Mutating a nanobody against a MarR family regulator

The target is a MarR family DNA-binding transcriptional regulator from Alphaproteobacteria, possibly one domain of it: MARFTDDYLLYLLAQASHRASAEFHARLAGQGVAVSTWRILATLYPDSPATIGELARSCLAKQPTMTRQVARLEAQGLVKRRMAEGDRRRVVVRLTEKGRNMAAGLAAQARAHEMRLLAGLGEEAAARLKETLRGLLSEKGGSA

The starting nanobody, numbered sequentially, is: EVQLVESGGGLVQAGGSLRLSCVASGITFSLDFAAWYRQPPGNERDWVATIEGDKTEYADSVKGRFTVSRDNAKNTLYLQMNSLEPEDTATYYCWDLYDDIWGQGTLVTVSS

Backbone model:
């Protein structure tokens, strides 16, 4: 007998995301990389400088937590805070060379993990899935 | 069982060149999505380069000096290393990212 959640889109999305993320997070843990570190590096990669507020929103974290994590990554030489080009009042976080190298390696691992995850769908179906998800997230569908 | 074996390491003077090879054994193996990492003595493994299909990507410290390539007929991944510097001294590993298989490594020592 089919359960309600067997065909409920939001449950399917939540479960698929949770399982796929857990697999990749275990790989990060095996390398001594915190999930929070990965999320910050991924948001800035390859060269997408962001304020603390922007990072907090992208990483689903509160600003005081993000401030602490950015300071820690800056102490590790992975990011630096800089004034934004053309706006001295706006301070952005940017990858250093060391941070970009780490992020590039982790991003390649994330792409390989995604390739394994999607292998059963084939390229066309995987592309359609991503397009559908972008549609759900787009400003066309976000009329709030 | 699939294995990756790196070779081509050795001692070289600064400014010199080496070509590393990573040979895959196994009848179903492909290096379509692979990477080179290196571990300097006493340090963590650092990403060097990735090859994903036709696309290549390099760490900033090796761009313009290192080139990754693949020979599918030989199931071999290559890393051509030019203009070597002492900072390039490390054990170099190939990694089949898709199958999650590491090689055992080959030591490169660059002397001044």
């Amino acid at each position: 007998m089919a359960r309600f959640t067997d065909d409920y889109l939001l449950y399917l999305l939540a479960q698929a995301s949770h399982r796929a993320s857990a697999e990749f997070h275990a790989r990060l843990a095996g390398q001594g990389v915190a999930v929070s570190t990965w999320r910050i590096l991924a948001t800035l990669y390859p060269d997408s400088p962001a304020t603390i507020g922007e990072l907090a929103r992208s990483c689903l974290a509160k600003q005081p937590t993000m401030t602490r994590q950015v300071a820690r990554l800056e102490a590790q030489g992975l990011v630096k805070r800089r004034m934004a080009e053309g706006d001295r009042r706006r301070v952005v976080v940017r990858l250093t060379e060391k941070g970009r190298n780490m992020a590039a390696g982790l991003a390649a691992q994330a792409r390989a993990h995604e390739m394994r995850l999607l292998a059963g769908l084939g390229e066309e179906a995987a592309a359609r899935l991503k397009e559908t998800l972008r549609g759900l997230l787009s400003e066309k569908g976000g009329s709030a | 069982e699939v294995q990756l074996v790196e070779s081509g390491g050795g001692l070289v003077q600064a400014g010199g060149s080496l070509r590393l090879s990573c040979v895959a054994s196994g009848i179903t193996f492909s290096l379509d999505f692979a990477a080179w990492y290196r571990q300097p003595p006493g340090n963590e493994r650092d990403w060097v380069a990735t090859i994903e299909g036709d696309k290549t990507e390099y760490a900033d410290s090796v761009k313009g000096r290192f080139t990754v390539s693949r020979d599918n007929a030989k199931n071999t991944l290559y890393l051509q290393m030019n203009s070597l510097e002492p900072e390039d001294t490390a054990t170099y590993y190939c990694w089949d990212l898709y199958d999650d298989i590491w090689g055992q490594g080959t030591l490169v020592t660059v002397s001044s």

All structures and binding outcomes here are computed predictions, and none comes from an assay.

Trial 1. What happens when the nanobody takes serine in place of Phe29, isoleucine in place of Phe33 and phenylalanine in place of Tyr98? In CDR1, Phe29 has no steady contact, while Phe33 rests on the target's Arg111, Ala112 and Met115. Tyr98, in CDR3, lies against target Met115 and Arg116, with a backbone hydrogen bond to the latter.

Result: Predicted binding is reduced, so the starting design remains the current lead. The variant has no reliable pose, and no single mutation can be blamed.

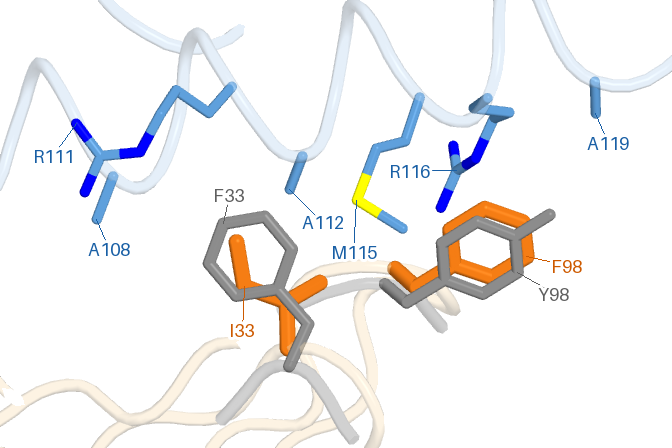
Isoleucine at 33 and phenylalanine at 98 near target Arg111, Met115 and Arg116, with old side chains gray, new ones orange and target residues blue. Here and below, any dashes link polar atoms that lie close in one sampled model; the text goes by what most predictions agree on, which may be fewer bonds.

Trial 2. What about methionine in place of Phe33, leucine in place of Trp95 and glycine in place of Leu97? The latter two, in CDR3, touch target Gln109, and Leu97 makes a backbone hydrogen bond to Arg116.

Result: The variant ranks far worse, and its placement is uncertain. Shrinking both CDR3 side chains may remove too much packing surface.

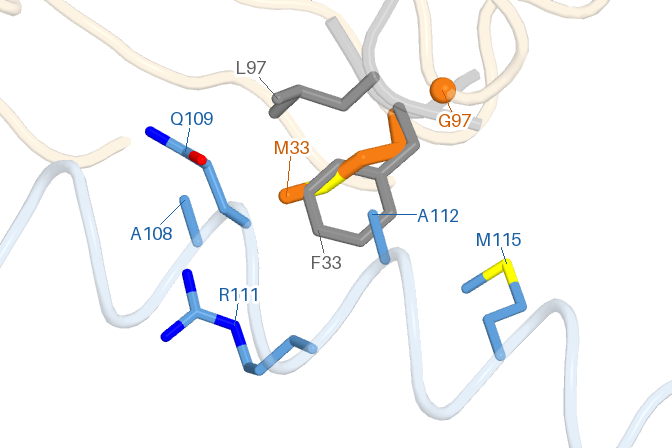
Methionine at 33 and glycine at 97, laid onto the earlier pose near target Gln109, Ala112 and Met115.

Trial 3. How does the nanobody fare with leucine in place of Phe33 and asparagine in place of Glu57? This CDR2 glutamate hydrogen-bonds to target Tyr45 and forms a salt bridge with Arg111.

Result: It ranks worse, with no dependable pose. Neutral asparagine cannot form a salt bridge, though leucine may share the blame.

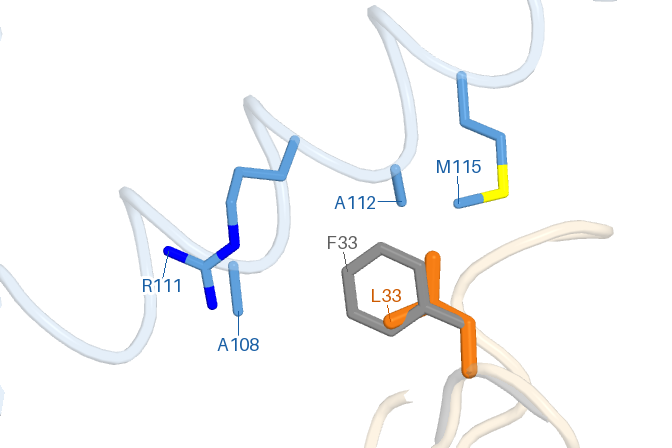
Leucine at 33, laid onto the earlier pose near target Arg111, Ala112 and Met115.

Trial 4. What follows from glutamine in place of Leu97 and leucine in place of Tyr98? Together the originals cover target Gln109, Met115 and Arg116.

Result: Predicted binding is greatly reduced, and the arrangement is unresolved. A polar amide and the loss of a ring may both weaken CDR3 packing.

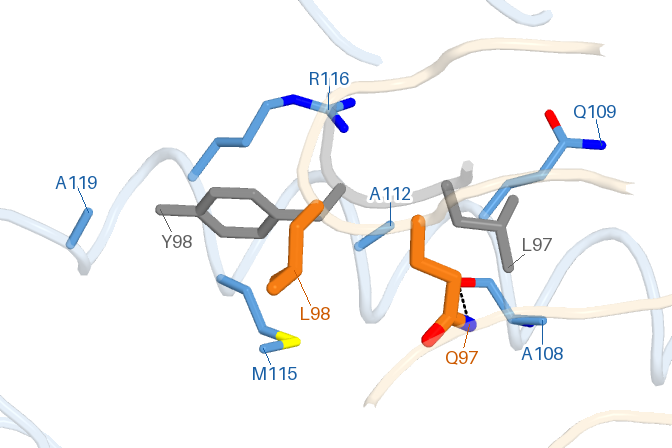
Glutamine at 97 and leucine at 98 near target Gln109, Met115 and Arg116.

Trial 5. What does valine in place of Phe33 do alone, where the ring meets target Arg111, Ala112 and Met115?

Result: It is predicted to impair binding severely. No convincing pose emerges; valine is probably too short to span this patch of helix.

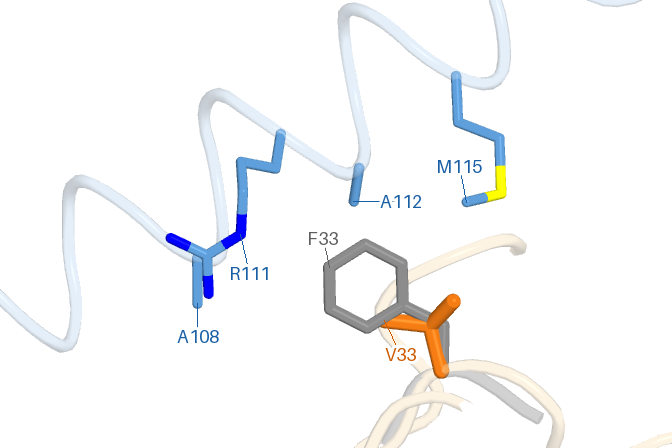
Valine at 33, laid onto the earlier pose near target Arg111, Ala112 and Met115.

Trial 6. What comes of lysine in place of Asp32, phenylalanine in place of Tyr98 and lysine in place of Asp99? Neither aspartate, in CDR1 and CDR3 respectively, steadily touches the target; Tyr98 meets its Met115 and Arg116.

Result: Predicted binding is improved, and all three mutations enter the current lead. Phe98 keeps tyrosine's contacts, suggesting the hydroxyl is dispensable. Neither lysine makes a steady contact, so the interface does not explain the gain.

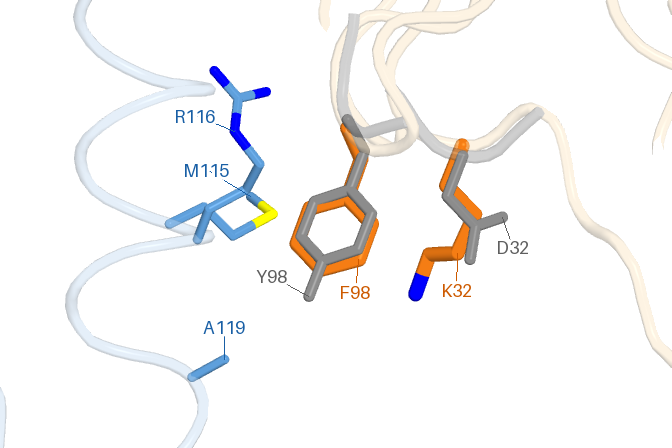
Phenylalanine at 98 and lysine at 32, shown with target Met115 and Arg116.

Trial 7. What is the effect of tyrosine in place of Phe33, which now touches target Ala108, Arg111, Ala112 and Met115?

Result: The variant ranks worse. Tyr33 retains only Met115, perhaps because its hydroxyl fits poorly against this largely nonpolar patch.

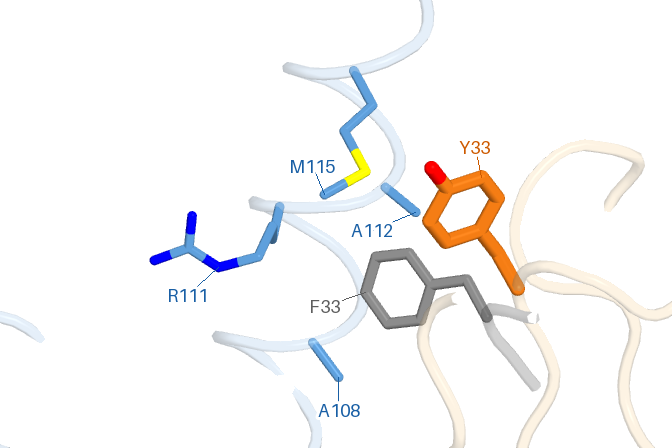
Tyrosine at 33 near target Ala108, Arg111, Ala112 and Met115.

Trial 8. What about arginine in place of Tyr58 and tyrosine in place of Asp100? Tyr58, in CDR2, grazes target Asn101, and Asp100, in CDR3, forms a salt bridge with target Arg27.

Result: Predicted binding is essentially unchanged, and the current lead stays. Arg58 finds no steady partner, while Tyr100 lies against Arg27, possibly compensating for the salt bridge. Phe33 loses target Ala108 and Arg111, and Leu97 loses its backbone hydrogen bond.

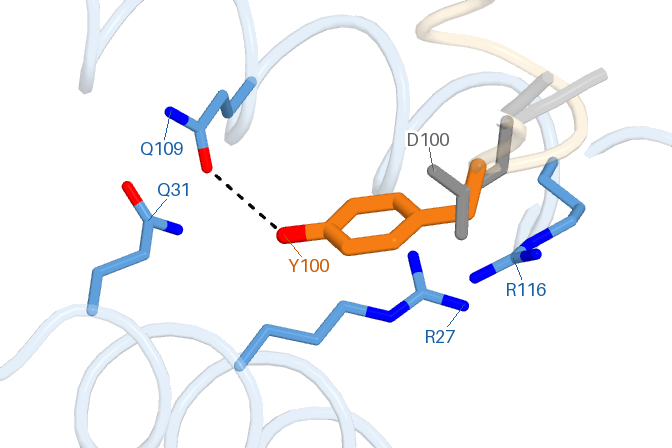
Tyrosine at 100 near target Arg27, Gln109 and Arg116.

Trial 9. What happens in CDR2 with isoleucine in place of Thr50 and glycine in place of Glu57? Thr50 brushes target Ala108, while Glu57 engages Tyr45 and Arg111.

Result: The pair ranks far worse and cannot be placed reliably. As in trial 3, losing the carboxylate is a plausible cause, though again it is not tested alone.

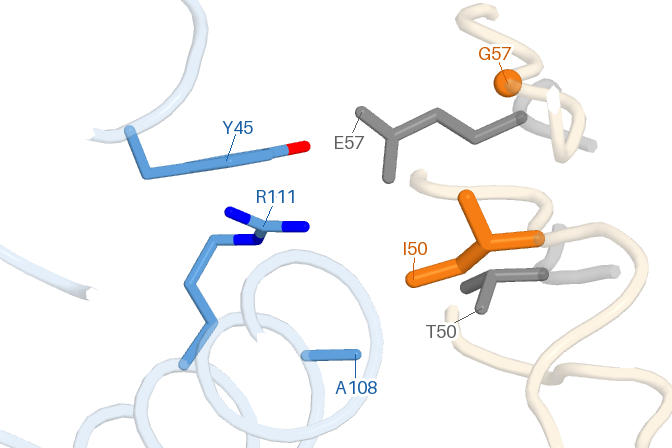
Isoleucine at 50 and glycine at 57 near target Tyr45, Ala108 and Arg111.

Trial 10. How does tyrosine in place of Trp95 compare, where the indole lies on target Gln109?

Result: It ranks about the same and is not adopted. Tyr95 keeps that contact, so either ring seems adequate. Leu97 gains packing against target Ala108, and Asp100 against Arg27.

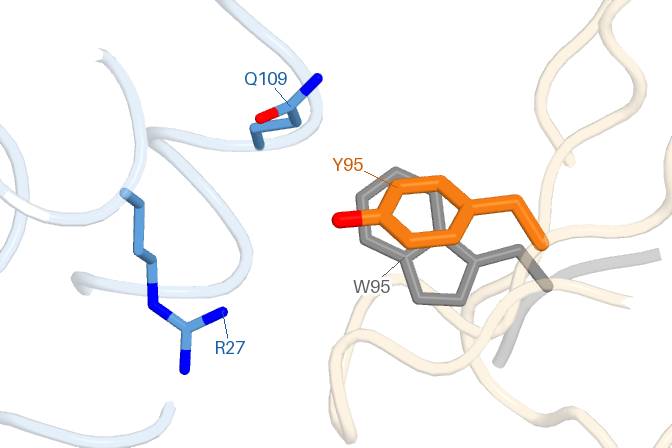
Tyrosine at 95 near target Gln109 and Arg27.

Trial 11. What follows from aspartate in place of Glu52 and methionine in place of Ala59, both in CDR2? Glu52 forms a salt bridge with target Arg111, and Ala59 only skims Asn101.

Result: Predicted binding is about unchanged, leaving the current lead in place. The shorter Asp52 hardly reaches Arg111, Met59 settles against Asn101, and Leu97 loses target Gln109. Gains and losses may cancel.

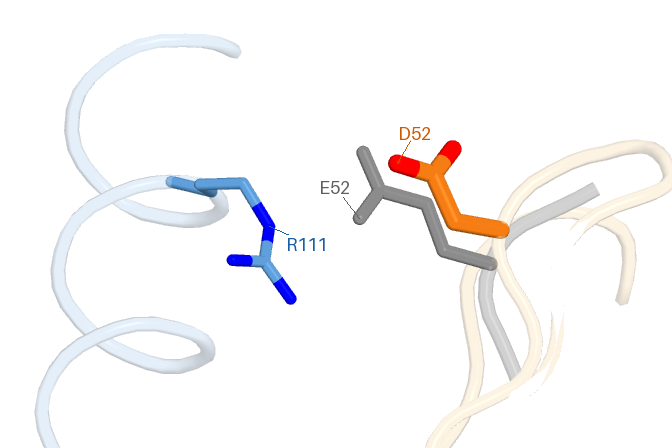
Aspartate at 52 near target Arg111.

Trial 12. What does proline in place of Leu97 do, given leucine's contact with target Gln109 and backbone hydrogen bond to Arg116?

Result: Predicted binding is sharply reduced, with no trustworthy pose. Proline restricts the backbone and offers less reach, which may disturb both interactions.

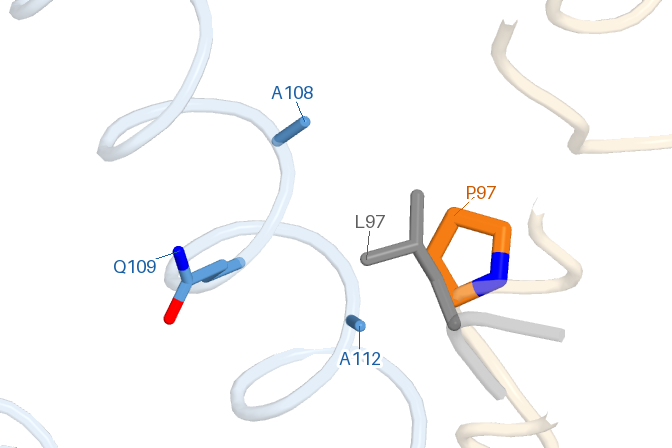
Proline at 97 near target Ala108, Gln109 and Ala112.

Trial 13. What about methionine in place of Phe33 alone, against target Ala108, Arg111, Ala112 and Met115?

Result: The mutation is predicted to improve binding and joins the current lead. Met33 keeps all four contacts, and the nanobody's Lys32 now touches Met115. A flexible nonpolar chain may fit the helix more closely than a ring. This also points to the CDR3 mutations as the trouble in trial 2, although the background differs.

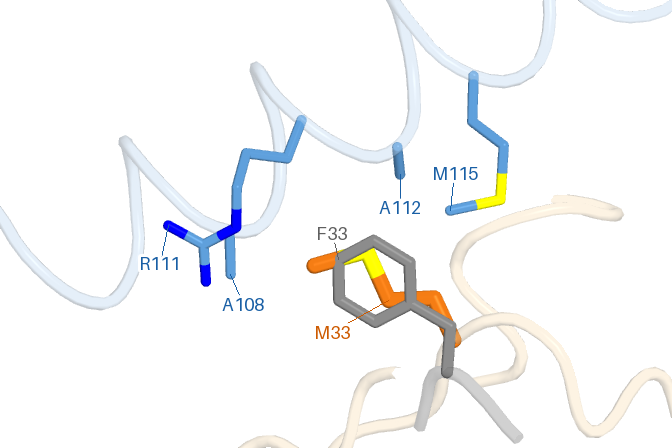
Methionine at 33 near target Ala108, Arg111, Ala112 and Met115.

Trial 14. What comes of leucine in place of Met33, valine in place of Leu97 and leucine in place of Phe98? Met33 has those four partners, Leu97 now covers target Ala108, Gln109 and Ala112, and Phe98 meets Met115 and Arg116.

Result: The variant ranks worse. Leu33 loses Ala108, Val97 keeps only Ala108, and Leu98 trades packing on Arg116 for Ala112 while retaining its backbone hydrogen bond. The nanobody also loses its Glu57 salt bridge and framework contacts from Trp47 to Gly105 and Asp60 to Asn101, suggesting a looser fit overall.

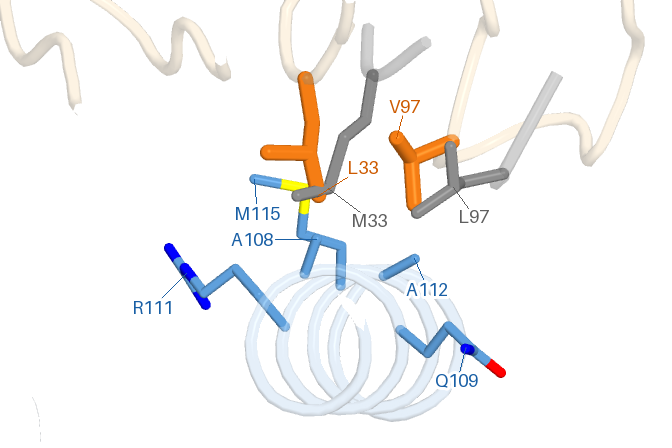
Leucine at 33 and valine at 97 near target Ala108, Gln109, Ala112 and Met115.

Trial 15. How does the nanobody fare with isoleucine in place of Met33 and glutamine in place of Ala59? Met33 spans the patch from target Ala108 to Met115, while Ala59 scarcely reaches Asn101.

Result: Predicted binding is improved, and both mutations enter the current lead. Ile33 gives up Arg111 but holds Ala108, Ala112 and Met115, and the longer Gln59 rests on Asn101. Either could drive the gain. Trial 1 also had isoleucine, so its value may depend on the surrounding sequence.

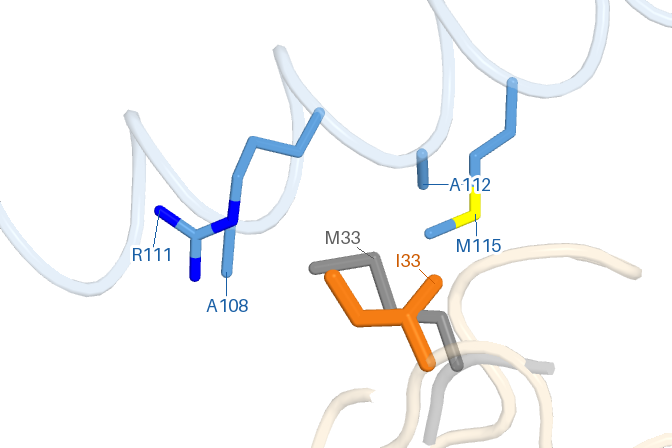
Isoleucine at 33 near target Ala108, Ala112 and Met115.

Trial 16. What happens with tryptophan in place of Ile33, asparagine in place of Trp95 and glutamate in place of Phe98? The originals touch target Ala108, Ala112 and Met115; Gln109; and Met115 and Arg116, respectively.

Result: The variant ranks far worse, its position uncertain. Tryptophan may crowd the helix, while the two polar replacements sacrifice aromatic packing.

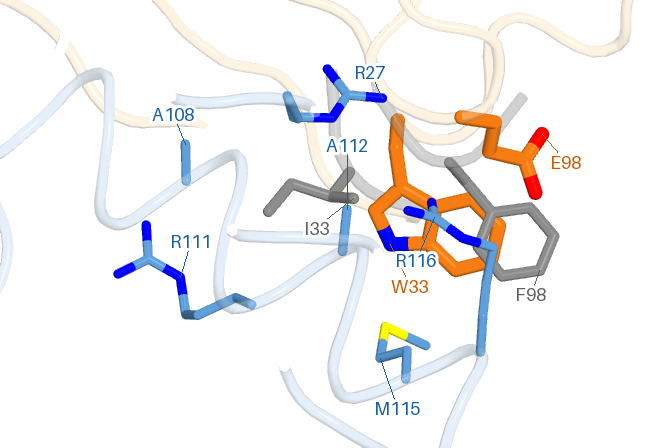
Tryptophan at 33 and glutamate at 98 near target Ala112, Met115 and Arg116.

Trial 17. What about tyrosine in place of Glu52, isoleucine in place of Leu97 and serine in place of Asp100? Glu52 pairs with target Arg111 and touches Met115, Leu97 covers Ala108, Gln109 and Ala112, and Asp100 pairs with Arg27.

Result: Predicted binding is greatly reduced, and no credible pose is found. Losing two salt bridges while reshaping position 97 may be too much at once.

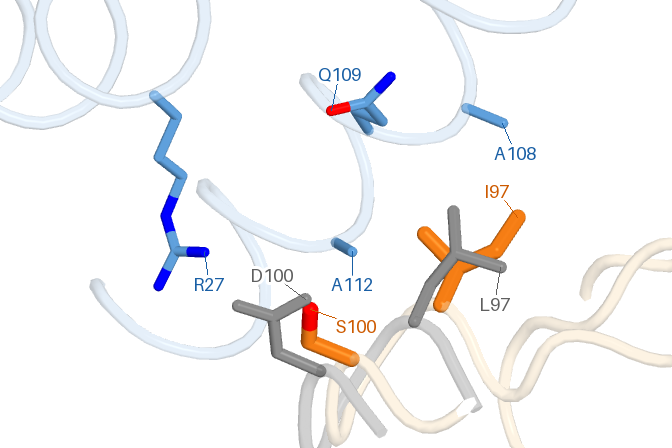
Isoleucine at 97 and serine at 100 near target Arg27, Gln109 and Ala112.

The best design comes from trial 15 and carries Lys32, Ile33, Gln59, Phe98 and Lys99. It ranks far better than the start, with a moderately confident predicted interface: EVQLVESGGGLVQAGGSLRLSCVASGITFSLKIAAWYRQPPGNERDWVATIEGDKTEYQDSVKGRFTVSRDNAKNTLYLQMNSLEPEDTATYYCWDLFKDIWGQGTLVTVSS

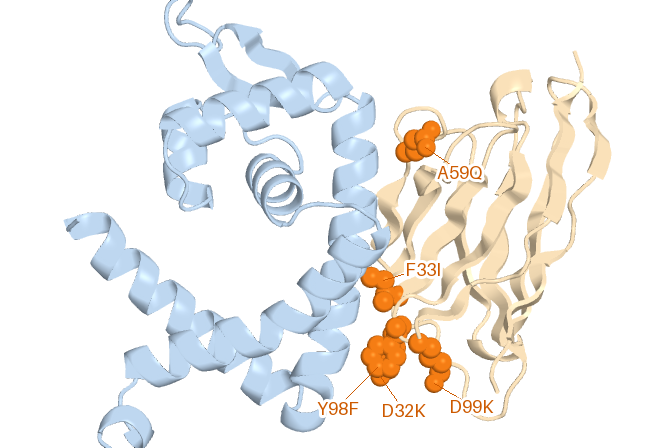
The final complex, with the target pale blue, the nanobody pale orange and side chains that differ from the start as orange spheres.

Against this target, the predictions favor nonpolar packing along the helix bearing Ala108, Ala112 and Met115. Nanobody position 33 suits methionine, or isoleucine alongside Gln59, whereas valine and tyrosine each rank worse than phenylalanine. In CDR3, they favor an aromatic ring at 95 against target Gln109, leucine at 97 and phenylalanine at 98, the last two making backbone hydrogen bonds to Arg116. Every variant replacing Leu97 ranks worse, though only proline is tested alone. Framework Trp47 and CDR2 Thr50 extend the packing along the same helix.

Around that core, the favored design pairs acidic side chains with target arginines: Glu52 and Glu57 with Arg111, Asp60 with Arg100 (despite the like charge of nearby target Glu97), and Asp100 with Arg27. Positions 52 and 100 tolerate some change, while both variants lacking Glu57 rank worse. The predictions argue against removing that glutamate, placing proline at 97, or trading the CDR3 packing residues for small or polar ones.